# Reading the interface between a minibinder and an archaeal exosome protein

The target is an exosome protein from a Thorarchaeota archaeon, possibly one domain of it: MPKGAAMPFIERVAARAYSRATEIVDRVRAAILNLFPEDLRDHVRTNTVRTEGYGQIPIVIVNAVISGKRIAQRTFHHLIGQMSQADRDWLSVSLDRRLDERCMLFLRVDKQEAYIGNIRLAKGPDVISVRVHIREYPRCDQEKVMRFLRETVRSVRQE

The starting design is a 94-residue minibinder: NKLPKNEEVKDVLDAIIAIAEHMLENIGMSEKTHQMHAKMMKAEAKQIEKLPEAKKILKLIEKIEKAKDNKKIKKLLKELLKELEKLAKKYESQ

This is the structural model for those sequences.
């Protein structure tokens, strides 16, 4: 039986940050993990990419990904719910600058605020890069996904 | 056909700047480490290659990748950072 008109859904949330020479990698990892609900952290796949050099401090990339529509949706709702009202308002009016033709939503989160447990949209370059993948059958329809995201941002209760 | 979104561009520029600043702070790193960082910058820059400005950025990264002289590498990294900052400023108001 064919599916009825399926709603778009959040399929994946991926976060990435660079650990600079003066940063402790474990703290960057902790900052990234603060973007995920505490009860879902066992579902987060992490990896660390290092460059090696004798006598040199490498730049390190820390990645975290959660996949699966229910847990990815909860993660997206967590991100939105933890934002200030000002950030939620800004996100709502800037979705057209963030959602591409692949149905990838780009967010830039302040890395220093994440260290202390806050989720703030970034104002400068020291960020955790967040990419939210929205699935929509049969193909990405940006207008439909835009409406879905706008409604999601409006409906999520501020925490 | 489609240009990258503003927030995607900002995200890519942040990444390239971070790597370039790291390389500038660590002039004299091994050839292996140097090439790895240059490849990381190239991979990031490719995400915005449809932007006309990305051509100059990619060319600078390729020159940095091939350079072996530390004085030349330092000069090229400073030039790259200047171009990245110029492009970043273009997107700050959008």
């Amino acid at each position: 039986m064919p599916k009825g008109a399926a709603m778009p859904f959040i399929e994946r949330v991926a976060a990435r940050a660079y650990s600079r020479a003066t940063e402790i990698v474990d703290r960057v990892r902790a900052a990234i993990l603060n973007l995920f609900p505490e009860d879902l952290r066992d579902h987060v796949r992490t990896n660390t990419v290092r460059t090696e050099g004798y006598g040199q401090i490498p730049i390190v990339i820390v990645n975290a990904v959660i996949s699966g529509k229910r847990i990815a949706q909860r993660t997206f709702h967590h991100l939105i719910g933890q934002m200030s009202q000002a950030d939620r308002d800004w996100l709502s009016v800037s979705l057209d600058r963030r959602l591409d033709e692949r149905c990838m939503l780009f967010l830039r989160v302040d890395k220093q605020e994440a260290y202390i447990g806050n989720i703030r949209l970034a104002k400068g370059p020291d960020v955790i890069s967040v990419r939210v993948h929205i699935r929509e059958y049969p193909r990405c329809d940006q207008e439909k996904v835009m409406r879905f995201l706008r409604e999601t941002v409006r409906s999520v209760r501020q925490e | 056909n489609k240009l990258p979104k503003n927030e995607e561009v900002k995200d890519v520029l942040d990444a390239i700047i971070a790597i370039a600043e790291h390389m500038l702070e660590n002039i004299g790193m091994s050839e292996k480490t140097h090439q790895m960082h240059a490849k990381m910058m190239k991979a990031e820059a490719k995400q915005i290659e449809k932007l006309p400005e990305a051509k100059k950025i990619l060319k600078l990264i390729e020159k940095i990748e091939k350079a072996k002289d530390n004085k030349k590498i330092k000069k090229l990294l400073k030039e790259l950072l200047k171009e990245l900052e110029k492009l970043a400023k273009k997107y700050e108001s959008q």

The site spans target strands bearing Arg16, Tyr18, Phe106 and Arg108. Around them lie the target's Asp96 to Asp100 segment and its loops at Arg20 to Thr22 and Thr51 to Ile59. All structures and binding outcomes here are computed predictions, not laboratory measurements.

Each trial mutates the parent sequence, meaning the best binder so far.

## The beginnings of helices 1 and 2

What does mutating glutamate 8 to proline do? The variant comes out ahead in the prediction and becomes the parent sequence. Both side chains rest against the target's Phe106, but glutamate also sits near the target's negatively charged Asp100. Proline probably relieves that repulsion, and its ring is usually tolerated in a helix's first turn.

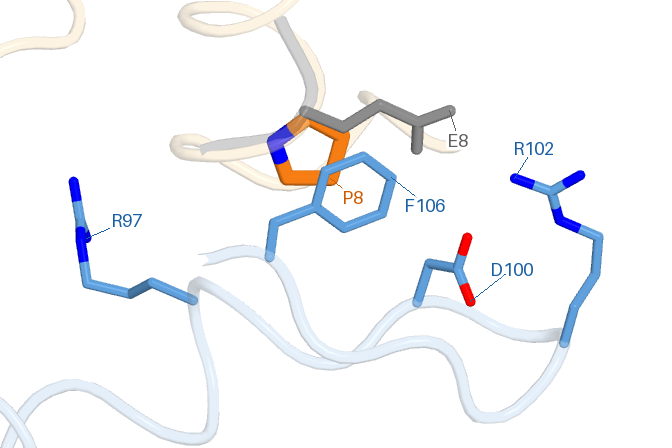
Glutamate 8 (gray) to proline (orange), with the target's Arg97, Asp100, Arg102 and Phe106 in blue. Only one of the repeated predictions is pictured each time, with dashes for its possible hydrogen bonds; some don't hold up in repeat predictions, and the text doesn't count them.

How does glutamate 7 to valine fare alongside serine 93 to phenylalanine? The pair falls far behind in the prediction. In the parent sequence, Glu7 forms a salt bridge with target Arg98, and both binder positions hydrogen-bond through their backbones to target Arg97. The variant cannot be placed reliably on the target, so the missing charge is only a possible cause.

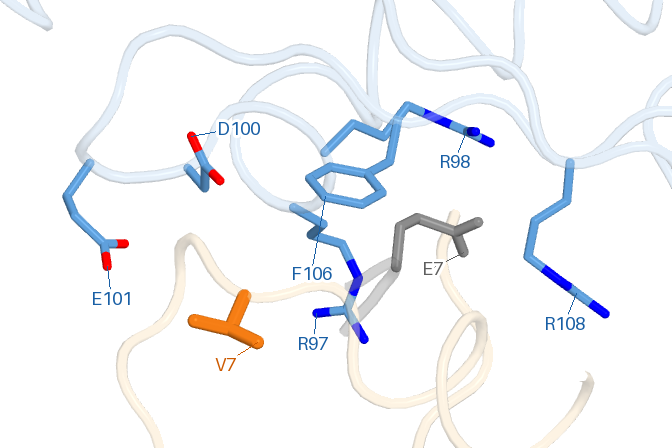
Glutamate 7 to valine, overlaid on the parent sequence's pose, near target Arg97, Arg98, Phe106 and Arg108.

What follows from proline 8 to glutamate with threonine 33 to glutamate? Together they are predicted to weaken binding. Binder position 33 leaves target Pro58 and hydrogen-bonds to the backbone of target Gly53 and Tyr54. Binder Glu8 pairs with target Arg102 but again sits near Asp100. The first trial suggests that this reversal contributes, leaving the effect of Glu33 uncertain.

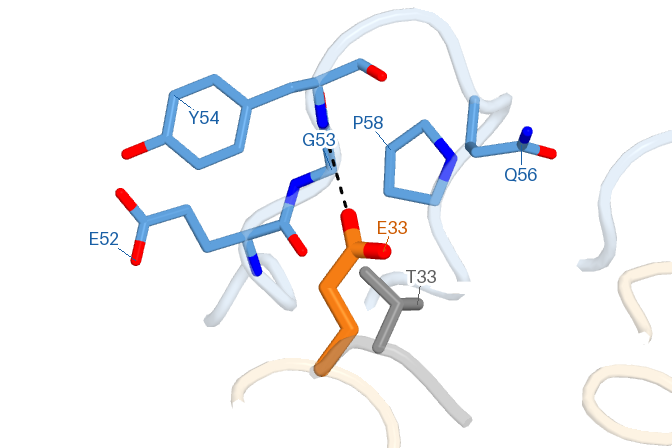
Threonine 33 to glutamate, beside target Glu52, Gly53, Tyr54 and Pro58.

And asparagine 6 to proline with threonine 33 to leucine? This pair is predicted to strengthen binding, and both mutations are kept. Binder Pro6 touches target Arg97 as asparagine did, while Leu33 retains target Pro58 and adds Gln56. Proline may steady the start of helix 1 and leucine may cover the target loop better, but the trial cannot separate them.

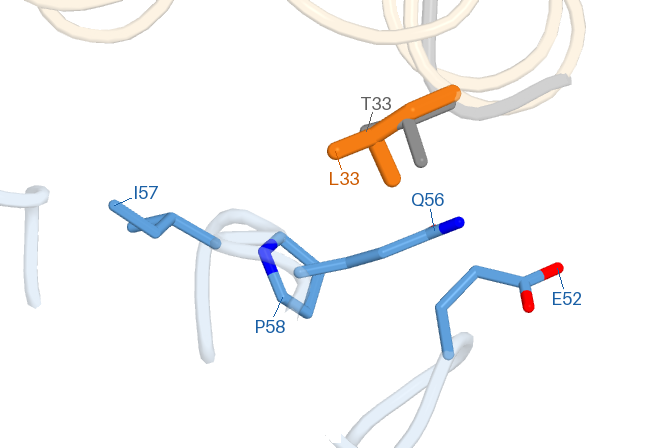
Threonine 33 to leucine, beside target Glu52, Gln56, Ile57 and Pro58.

Where does proline 6 to glutamine rank? It comes out behind in the prediction. Either residue touches target Arg97, but the backbone of binder Tyr91 loses its hydrogen bond to that arginine. Proline's rigidity may help organize this corner.

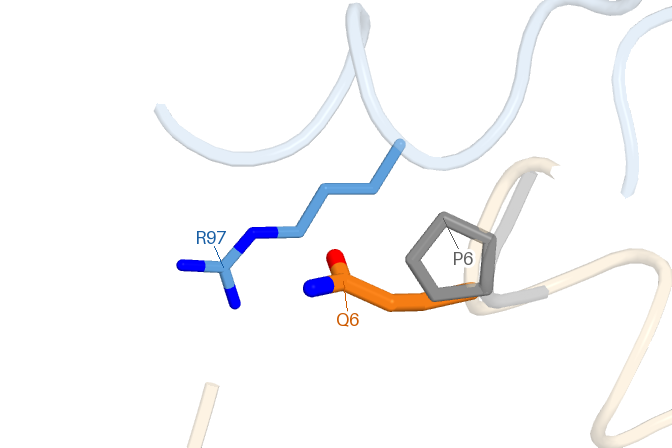
Proline 6 to glutamine, next to target Arg97.

## The length of helix 1 and the end of helix 4

What is the effect of glutamate 25 to lysine? Predicted binding weakens. Binder Glu25 forms a salt bridge with target Arg20 and lies against Thr22, whereas lysine touches only target Ala21. Reversing the charge probably sacrifices a useful attraction.

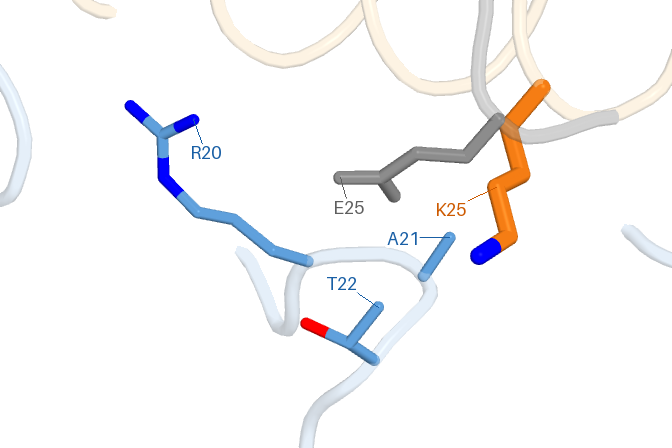
Glutamate 25 to lysine, by target Arg20, Ala21 and Thr22.

What about aspartate 11 to glutamine with glutamate 92 to tryptophan? The prediction is about level, and neither is kept. Binder position 11 gives up its salt bridge to target Arg16, but gains contact with Arg108 and a hydrogen bond to the Leu107 backbone. Binder Trp92 lies against target Arg108, Gly124 and Pro125, where glutamate only grazed Lys123. Gains and losses may cancel.

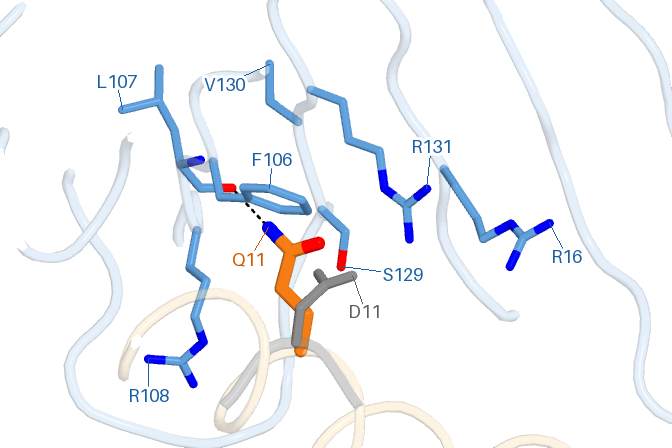
Aspartate 11 to glutamine, among target Arg16, Phe106, Leu107, Arg108 and Ser129.

How does tyrosine 91 to methionine compare? It comes out ahead in the prediction and joins the parent sequence. With either residue, the backbone of binder helix 4 hydrogen-bonds to target Arg97, so the contacts do not explain the gain.

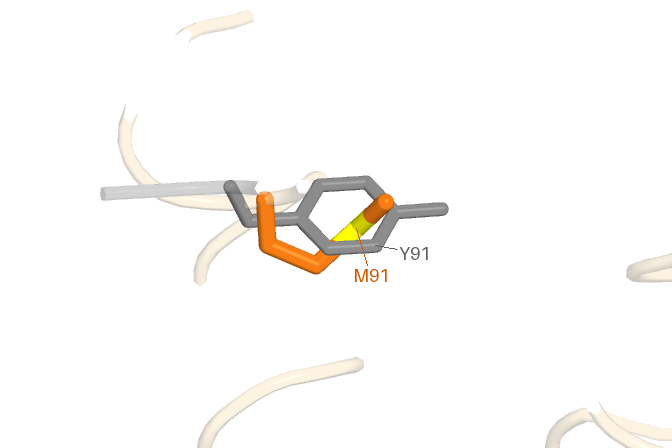
Tyrosine 91 to methionine, with no target residue near enough to draw.

What happens with proline 6 to lysine plus glutamate 7 to isoleucine? Binding is predicted to weaken greatly. Binder Lys6 still touches target Arg97. Ile7 keeps the backbone hydrogen bond to that arginine and reaches target Phe106 and Arg108, but cannot form the salt bridge to Arg98. Binder Met91 and Gln94 also lose their bonds to target Arg97. Losing the acid and losing the proline may both matter.

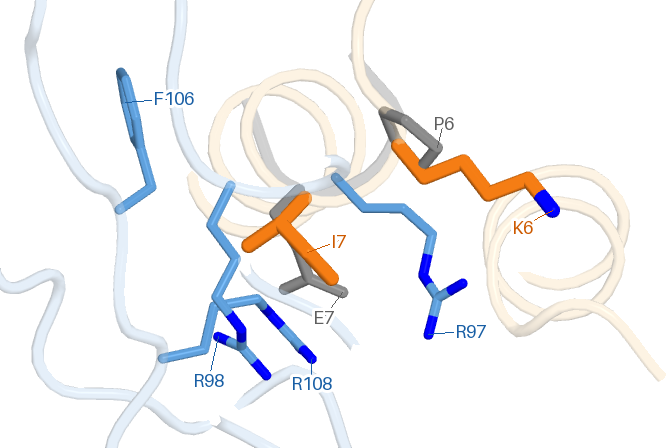
Glutamate 7 to isoleucine and proline 6 to lysine, with target Arg97, Arg98, Phe106 and Arg108.

What does glutamate 21 to glutamine do? Predicted binding hardly changes, and the parent sequence stands. The binder's salt bridge from this position to target Arg20 fades to a glancing contact. It seems dispensable, perhaps because binder Glu25 also pairs with that arginine.

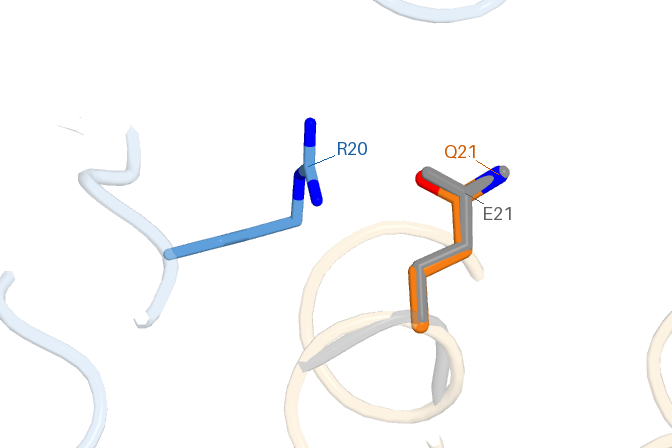
Glutamate 21 to glutamine, near target Arg20.

How do lysine 10 to phenylalanine and glutamate 25 to alanine fare together? They land far behind in the prediction. Binder Phe10 stays against target Arg108 without lysine's like charge. Ala25, however, loses the salt bridge to target Arg20 and the hydrogen bonds to Thr22, and binder His22 loses contact with target Arg20 and Ala21. The earlier lysine trial points toward position 25, though Phe10 may share the blame.

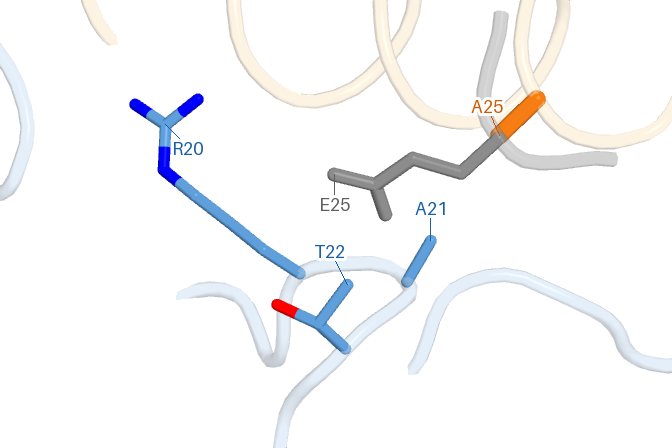
Glutamate 25 to alanine, by target Arg20, Ala21 and Thr22.

## Helix 2 and the middle of helix 1

What comes of leucine 33 to arginine? It is predicted to weaken binding. Arginine gains a salt bridge to target Glu52 and a hydrogen bond to the Gly53 backbone, but abandons Ile57 and Pro58. Nonpolar contact with this target loop appears worth more than the new polar bonds.

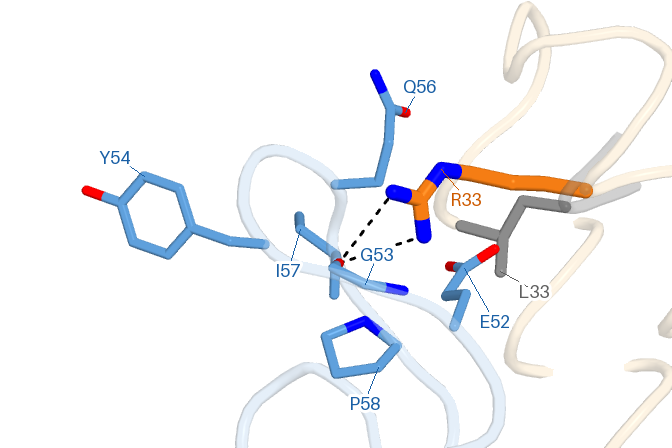
Leucine 33 to arginine, beside target Glu52, Gly53, Gln56, Ile57 and Pro58.

Where does alanine 18 to leucine rank? The prediction puts it far behind. Alanine touches only the target's Tyr18, while leucine also reaches target Arg20 and Ile59. Meanwhile binder His22, a helical turn away, loses contact with target Arg20 and Pro58 and its hydrogen bond to Ala21. The extra bulk probably disturbs a close fit.

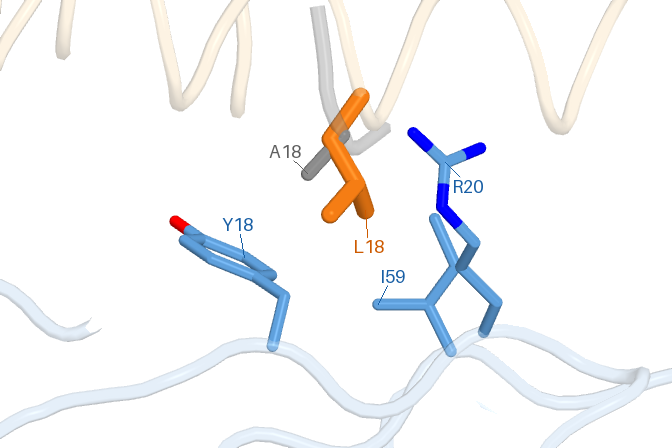
Binder alanine 18 to leucine, among target Tyr18, Arg20 and Ile59.

## The binder's two ends at target Arg97

What about methionine 91 to leucine? The two come out roughly even in the prediction, so methionine stays. The backbone hydrogen bond to target Arg97 persists, and the contacts reveal no side-chain preference.

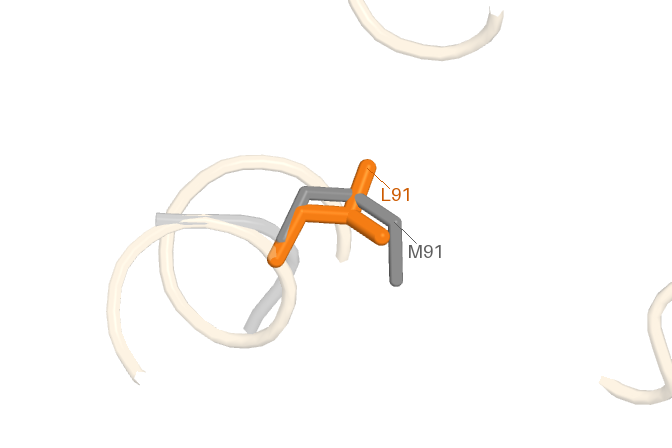
Methionine 91 to leucine, with no target residue close enough to show.

How does proline 6 to tryptophan compare? It comes out behind in the prediction. Tryptophan keeps target Arg97 and adds Trp90, but binder Met91 loses its backbone bond to the arginine. As with glutamine, this suggests that proline's shape matters more than added contact.

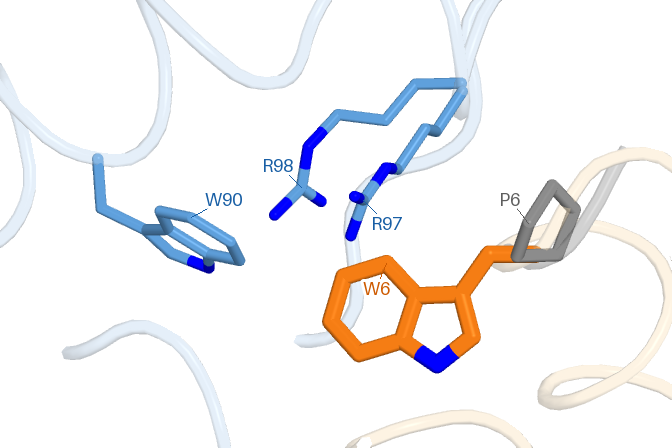
Proline 6 to tryptophan, near target Trp90, Arg97 and Arg98.

## The whole interface

The best design carries asparagine 6 to proline, glutamate 8 to proline, threonine 33 to leucine and tyrosine 91 to methionine. It comes out far ahead of the start, with a confidently predicted interface.

Its sequence is: NKLPKPEPVKDVLDAIIAIAEHMLENIGMSEKLHQMHAKMMKAEAKQIEKLPEAKKILKLIEKIEKAKDNKKIKKLLKELLKELEKLAKKMESQ

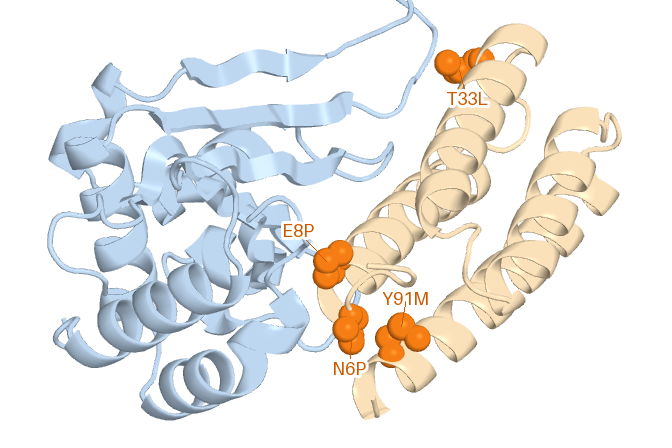
The final complex, with the target pale blue, the binder pale orange and side chains that differ from the start as orange spheres.

The predictions favor a binder whose helix 1 carries most of the interface, with prolines at 6 and 8, a small residue at 18 and glutamate at 25 facing target Arg20. Glutamate at 7, facing target Arg98, also looks valuable, though it changes only in paired mutations. Binder Asp14, His22 and His37 make further contacts, but no trial tests them. Elsewhere, the predictions favor leucine at 33 and methionine or leucine at 91.

They disfavor an acid at binder position 8, bulk at 18, lysine at 25, arginine at 33 and probably a nonpolar residue at 7. New contacts often fail to repay the loss of a matched charge or a snug fit.